The target was a putative quinol monooxygenase from Sphingomonadaceae.

Target sequence: MPDLQHGSIATLIEFTVDVARLDEFLAYMAEVAPGTRSFAGNLGFWTYADPENPAHVVHHVAWDSLASQLRYMEWRESTGVFDMIRSFIIEGPQLTYWQLTDIY

Starting binder sequence: SSSLLAAMSEEEIEERFEALLRRLRNGDDDDDADALFDELIKILAALARRLSARASDDEAIEYIREVLEEKYGMSFFMTEFIIQRLLHRMAQ

Structure prediction before any mutation:
Amino acid sequence: MPDLQHGSIATLIEFTVDVARLDEFLAYMAEVAPGTRSFAGNLGFWTYADPENPAHVVHHVAWDSLASQLRYMEWRESTGVFDMIRSFIIEGPQLTYWQLTDIY
Amino acid sequence: SSSLLAAMSEEEIEERFEALLRRLRNGDDDDDADALFDELIKILAALARRLSARASDDEAIEYIREVLEEKYGMSFFMTEFIIQRLLHRMAQ
């Protein structure tokens, strides 16, 4: 519906994981990502990798509101998932915050 | 407002930050989370400006990062989410 897309927010998170642990990281993300996509207020979760460096990734997560994103982040913090994800990272993260204006 | 923040001590600024953070974490769906978070970022920007006047922008940001992580126990990702919003505001 237009209201769910209008005013939606996106966070883009760019980082590099330890290449020696990349397969472990991807397996861990496969385990936890469904919880992100099913969390109340989630509008999508997309992952991208640099084609010339698959350990260099961007996560793109969309929420219906900042409040939903904050509740999700508190949940992940309390479960230790963010600490585990951090353990793979050797560079970054760089985060940018965007508001969805239109879908074509 | 920025004039009220300029008159406050660093301890008063930190107390106001704590109150805003508590409201964000405990507020119901009727609270305007965007407005509360924007005010929280304004508070941190005022603190950063005071610290930078005594040192540097980089030192001010590192102090704030340490406070968020050590005093408030924020996760790495929440801290970086806040720091990036703070840096963006200060560049304006």

All structures were computer models, and every effect on binding was predicted from them rather than measured.

## Mutant 1: F37H

In the binder's third helix, F37 rested against target L66. Replacing it with histidine was predicted to be neutral, so the starting design stayed. H37 lay against target L70 instead, suggesting that either ring could find a leucine to cover.

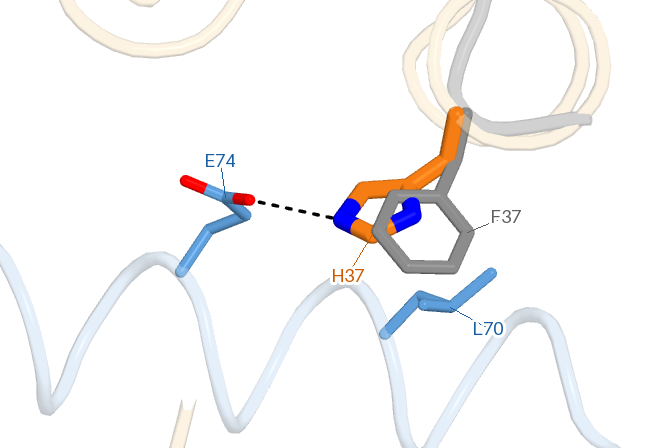
F37H near target L70 and E74, with the old binder overlaid on the new pose; the old side chain is gray, the new one orange and target residues blue. These views use one predicted model apiece and draw its polar contacts as dashes; the discussion ignores those that don't recur across predictions.

## Mutant 2: E80P

E80, in the binder's fifth helix, only grazed target L95. Proline here was predicted to be deleterious. It also grazed L95, but the binder shifted, and its S75 lost a backbone hydrogen bond to target E77. Proline cannot donate a helical hydrogen bond and may have distorted this segment.

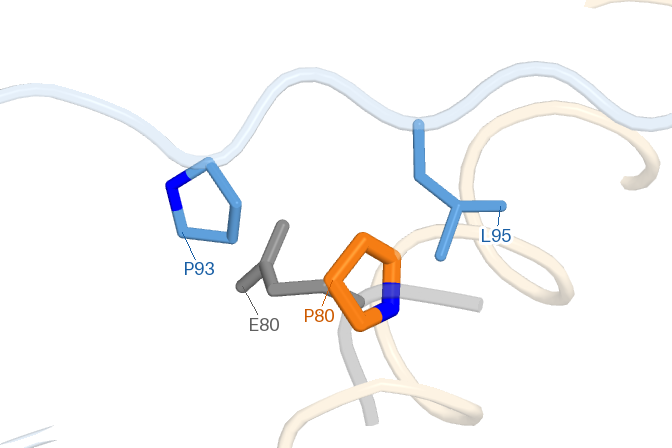
E80P beside target P93 and L95.

## Mutant 3: M78Y

Also in helix 5, M78 lay against target L70 and M73. The mutation to tyrosine was predicted to be beneficial and was carried forward. Y78 kept both contacts, reached target E74 and E77, and hydrogen-bonded to E74. A ring with a polar tip probably suited this border between hydrophobic and acidic surface.

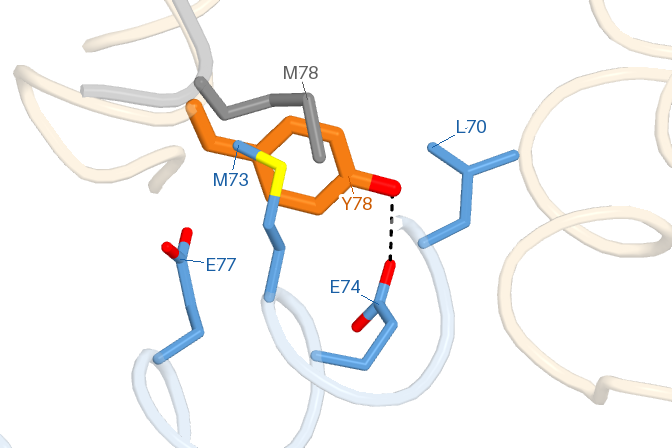
M78Y among target L70, M73, E74 and E77.

## Mutant 4: R25H

From binder helix 2, R25 formed salt bridges with target E74 and E77 and packed against E74. The prediction for histidine was neutral, and arginine stayed. H25 still packed against E74 and hydrogen-bonded to it, which apparently made up for the salt bridges.

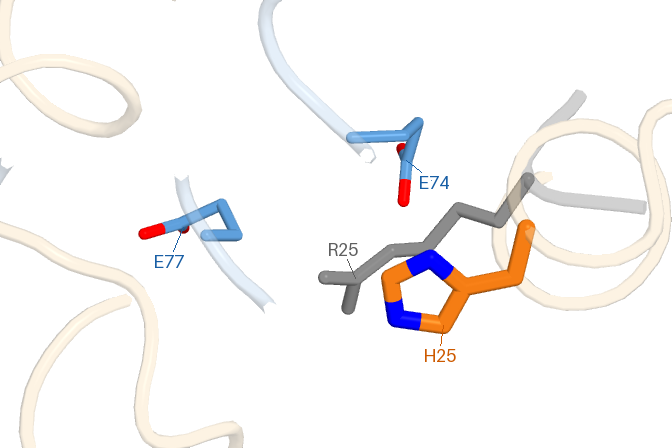
R25H facing target E74 and E77.

## Mutant 5: M74S

The binder's loop residue M74 made only glancing contact with target E77. Serine was predicted to be deleterious. Its contact with E77 was just as marginal, so the interface offered no explanation.

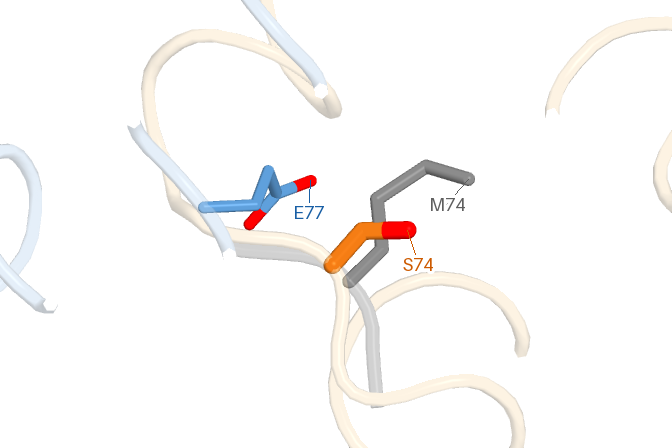
M74S near target E77.

## Mutant 6: Y78M, Q84M and R85K

Along binder helix 5, Y78 touched target L70, M73, E74 and E77, Q84 touched L95 and Y97, and R85 touched Y97. Together, the mutations were predicted to be neutral, and none was kept. M78 gave up the tyrosine's glutamate contacts, M84 added target T96, and K85 stayed on Y97. Since tyrosine had been favored at 78, the other mutations may have offset its loss.

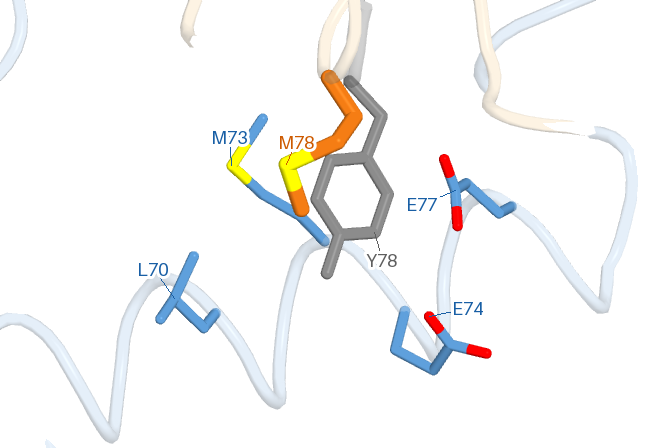
Y78M with target L70, M73, E74 and E77.

## Mutant 7: F81D

F81 projected from binder helix 5 onto target L66, Q69 and M73. Aspartate was predicted to be strongly deleterious. Of those partners it retained only M73, and binder R25 lost its salt bridge to target E74. A likely cost was stripping water from a charge on a largely hydrophobic patch.

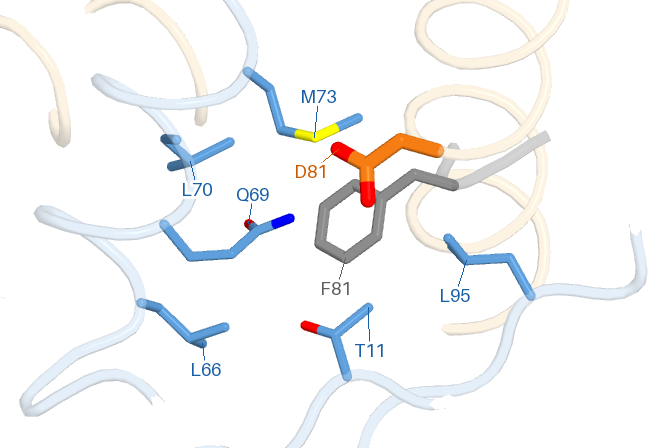
F81D amid target T11, L66, Q69, L70, M73 and L95.

## Mutant 8: E80D and Q84S

In the same helix, E80 scarcely reached target L95, while Q84 lay against L95 and Y97. Shortening both was predicted to be beneficial, making this the best design so far. D80 packed against L95 and hydrogen-bonded to Y97, S84 stayed on Y97, and binder F81 gained a backbone hydrogen bond to that tyrosine. Shorter side chains may have let the helix settle against the target's strand, though neither mutation was tested alone.

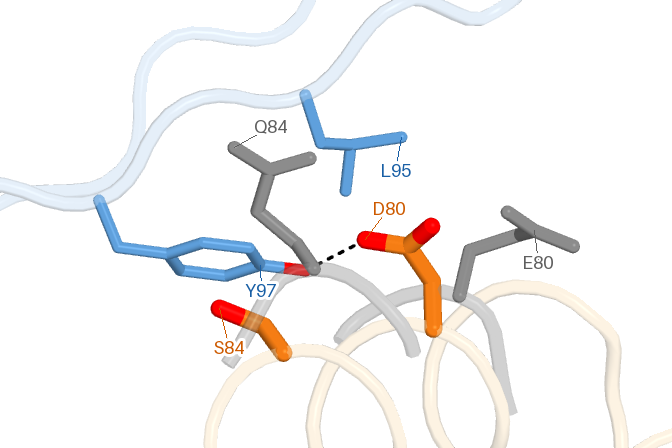
E80D and Q84S beside target L95 and Y97.

## Mutant 9: L24F, D29S and F81N

Binder L24, in helix 2, and D29, in a loop, brushed target E74 and R71 respectively, while F81 now touched target L66, Q69, L70, M73 and Y97. The combination came out neutral in the prediction and was set aside. F24 reached target L70, S29 had no stable partner, and N81 touched M73 and hydrogen-bonded to Q69. Gains and losses could have cancelled.

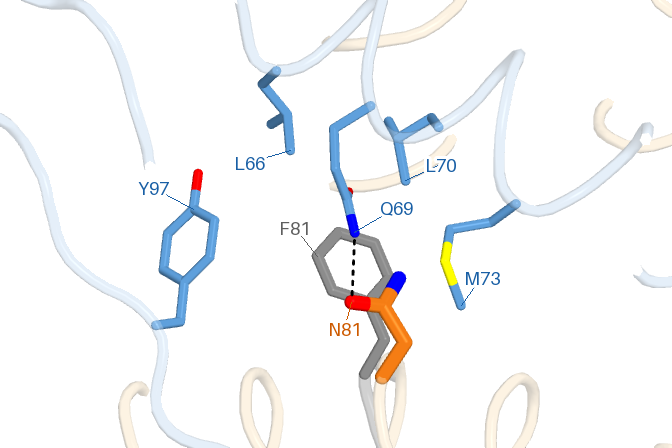
F81N with target L66, Q69, L70, M73 and Y97.

## Mutant 10: A33I, F37H and F81D

In binder helix 3, A33 grazed target L70 and F37 packed against it, while F81 covered the patch around target M73. A strongly deleterious effect was predicted for the three mutations. I33 met target L70 and R71, H37 stayed on L70, and D81 kept only M73. Aspartate was the likeliest cause, given mutant 7, although the others may have contributed.

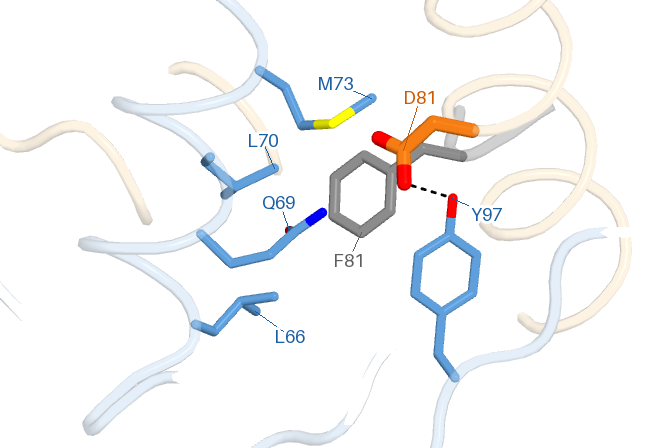
F81D with target L66, Q69, L70, M73 and Y97.

## Mutant 11: F81N

Here binder F81, touching target L66, Q69, L70, M73 and Y97, was the only residue changed. Asparagine was predicted to be beneficial and joined the best design so far. N81 hydrogen-bonded to Q69 while preserving the M73 contact and the backbone hydrogen bond to Y97.

A large ring was therefore dispensable. Asparagine and aspartate are similar in size, so their opposite outcomes probably reflected the amide's lack of charge and its ability to donate hydrogen bonds. The result also implied that L24F, D29S or both had masked this gain in mutant 9.

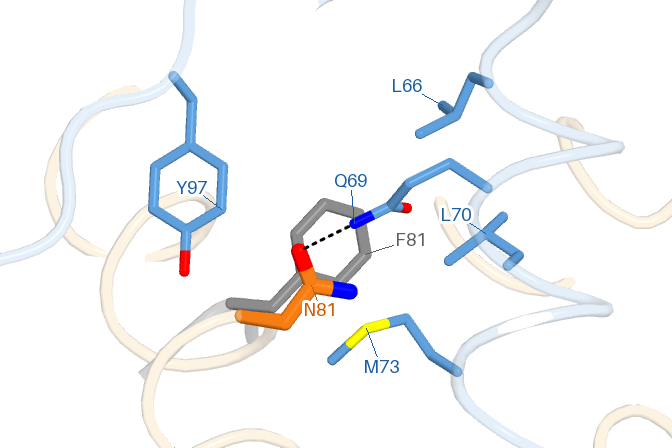
F81N among target L66, Q69, L70, M73 and Y97.

## Mutant 12: R25S

Binder R25 still lay along target E74 and paired with the charges of E74 and E77. For serine, the prediction was deleterious. S25 hydrogen-bonded to E74 but lost the packing and salt bridges. As histidine had been tolerated without salt bridges, having enough bulk to lie against E74 may have been what mattered.

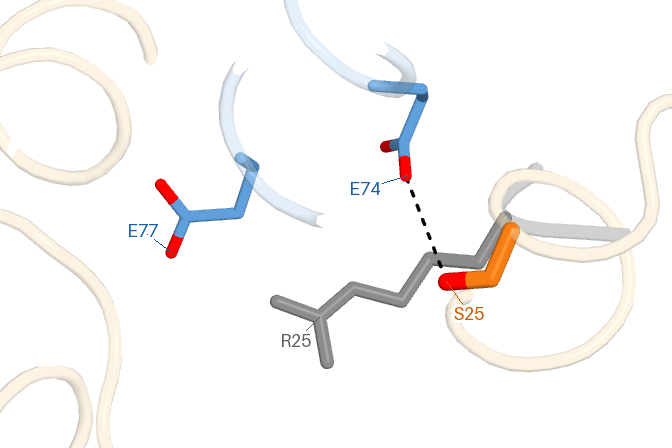
R25S facing target E74 and E77.

## Mutant 13: A33L

On binder helix 3, A33 now sat against target A67. Enlarging it to leucine was predicted to be deleterious. L33 touched target A67 and R71, but binder D34 lost its packing with A67, and binder F77 and D80 lost theirs with target L95. The extra bulk may have nudged the binder out of position.

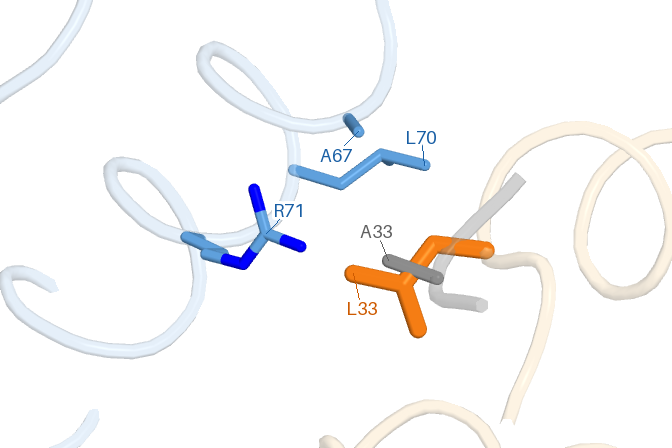
A33L near target A67, L70 and R71.

## Mutant 14: A33L, F77I and N81D

Binder A33 touched target A67, and N81 engaged target Q69, M73 and Y97. F77, in helix 5, nestled among target F82, I85, R86, P93 and L95. This mutant was predicted to be strongly deleterious. L33 added target R71, but I77 reached only F82 and I85, and D81 lost the asparagine's hydrogen bonds. Both the charge at 81 and a less filled hydrophobic pocket were plausible causes, but their shares could not be separated from that of A33L.

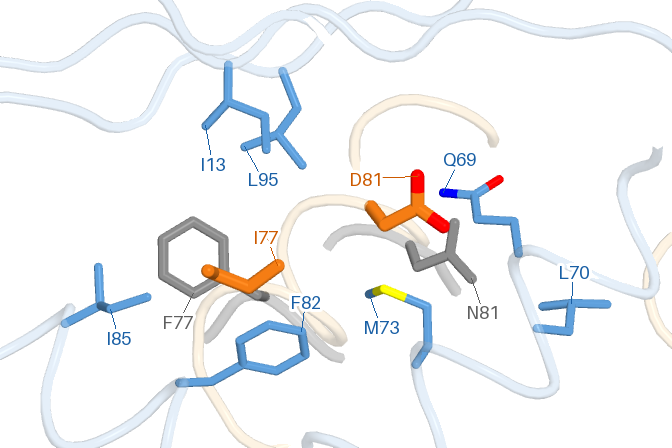
F77I and N81D with target I13, Q69, L70, M73, F82, I85 and L95.

## Mutant 15: A33S

Binder A33, resting on target A67, was next changed to serine. The predicted effect was deleterious. S33 left A67 and only skimmed target L70 and R71, perhaps because a hydroxyl suited that small nonpolar contact poorly.

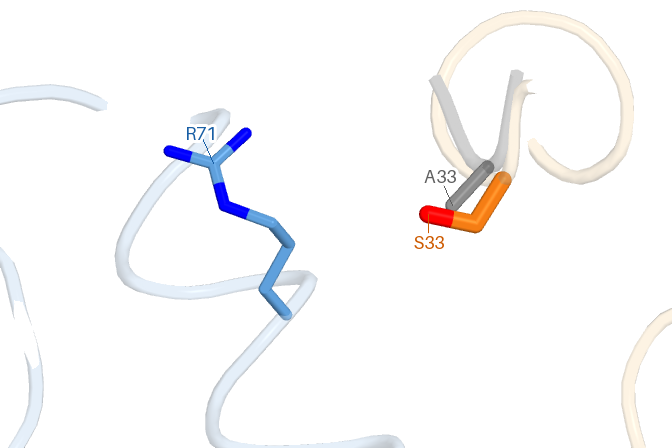
A33S near target R71, with the old binder overlaid on the new pose.

## Mutant 16: A33L, D34E and F76V

In binder helix 3, A33 touched target A67, while D34 touched L66 and A67 and hydrogen-bonded to the A67 backbone. F76, in helix 5, lay on target R86 and P93. These mutations were predicted to be beneficial together, and all were kept.

L33 moved onto target R71, E34 hydrogen-bonded to the backbones of both L66 and A67, and V76 kept the phenylalanine's partners. Binder F77 gained target I13 and I89, although binder D80 and N81 lost their hydrogen bonds to target Y97. The longer glutamate may have better capped the start of the target's helix, where backbone amides lack partners. Leucine alone had been unfavorable, so the gain probably depended on D34E, F76V or both.

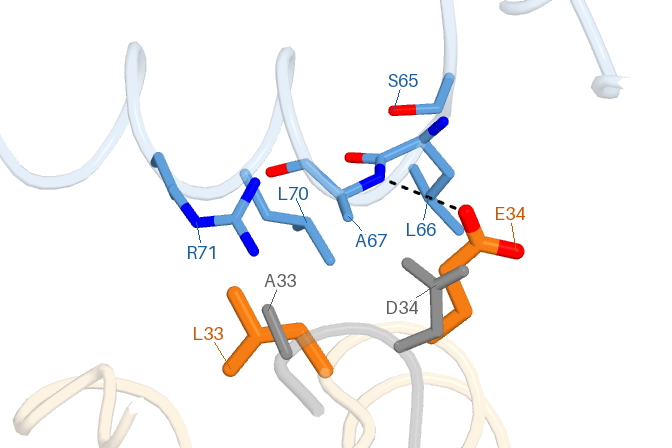
D34E and A33L beside target S65, L66, A67, L70 and R71.

## What the predictions favored

Mutant 16 was the best design overall, with a large predicted improvement over the start and a confidently modelled interface. It carried A33L, D34E, F76V, M78Y, E80D, F81N and Q84S.

Final binder sequence: SSSLLAAMSEEEIEERFEALLRRLRNGDDDDDLEALFDELIKILAALARRLSARASDDEAIEYIREVLEEKYGMSVFYTDNIISRLLHRMAQ

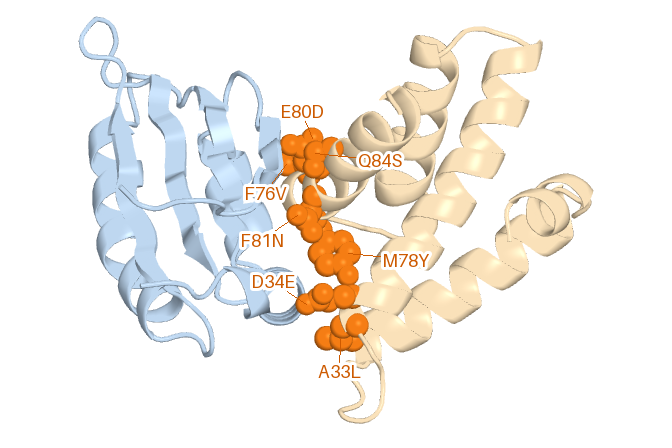
The final complex, with the target pale blue, the binder pale orange and side chains that differ from the start as orange spheres.

Binder helix 5 carried most of the interface. The predictions favored tyrosine at 78, spanning target M73 and the neighboring glutamates, and an uncharged amide at 81 to pair with target Q69. Phenylalanine at 77 filled the hydrophobic pocket around target F82 and I85, though it was never varied alone, and valine sufficed at 76 in the final combination. Short polar residues at 80 and 84 were favored as a pair against the target's strand around L95.

Outside that helix, the predictions favored arginine or histidine at binder position 25, able both to touch and to bond with target E74, and accepted either ring tried at 37. Glutamate at 34 and leucine at 33 were favored only as part of a combination. The changes to avoid in the binder were aspartate at 81 above all, along with proline at 80, serine at 25, 33 or 74, and leucine at 33 on its own.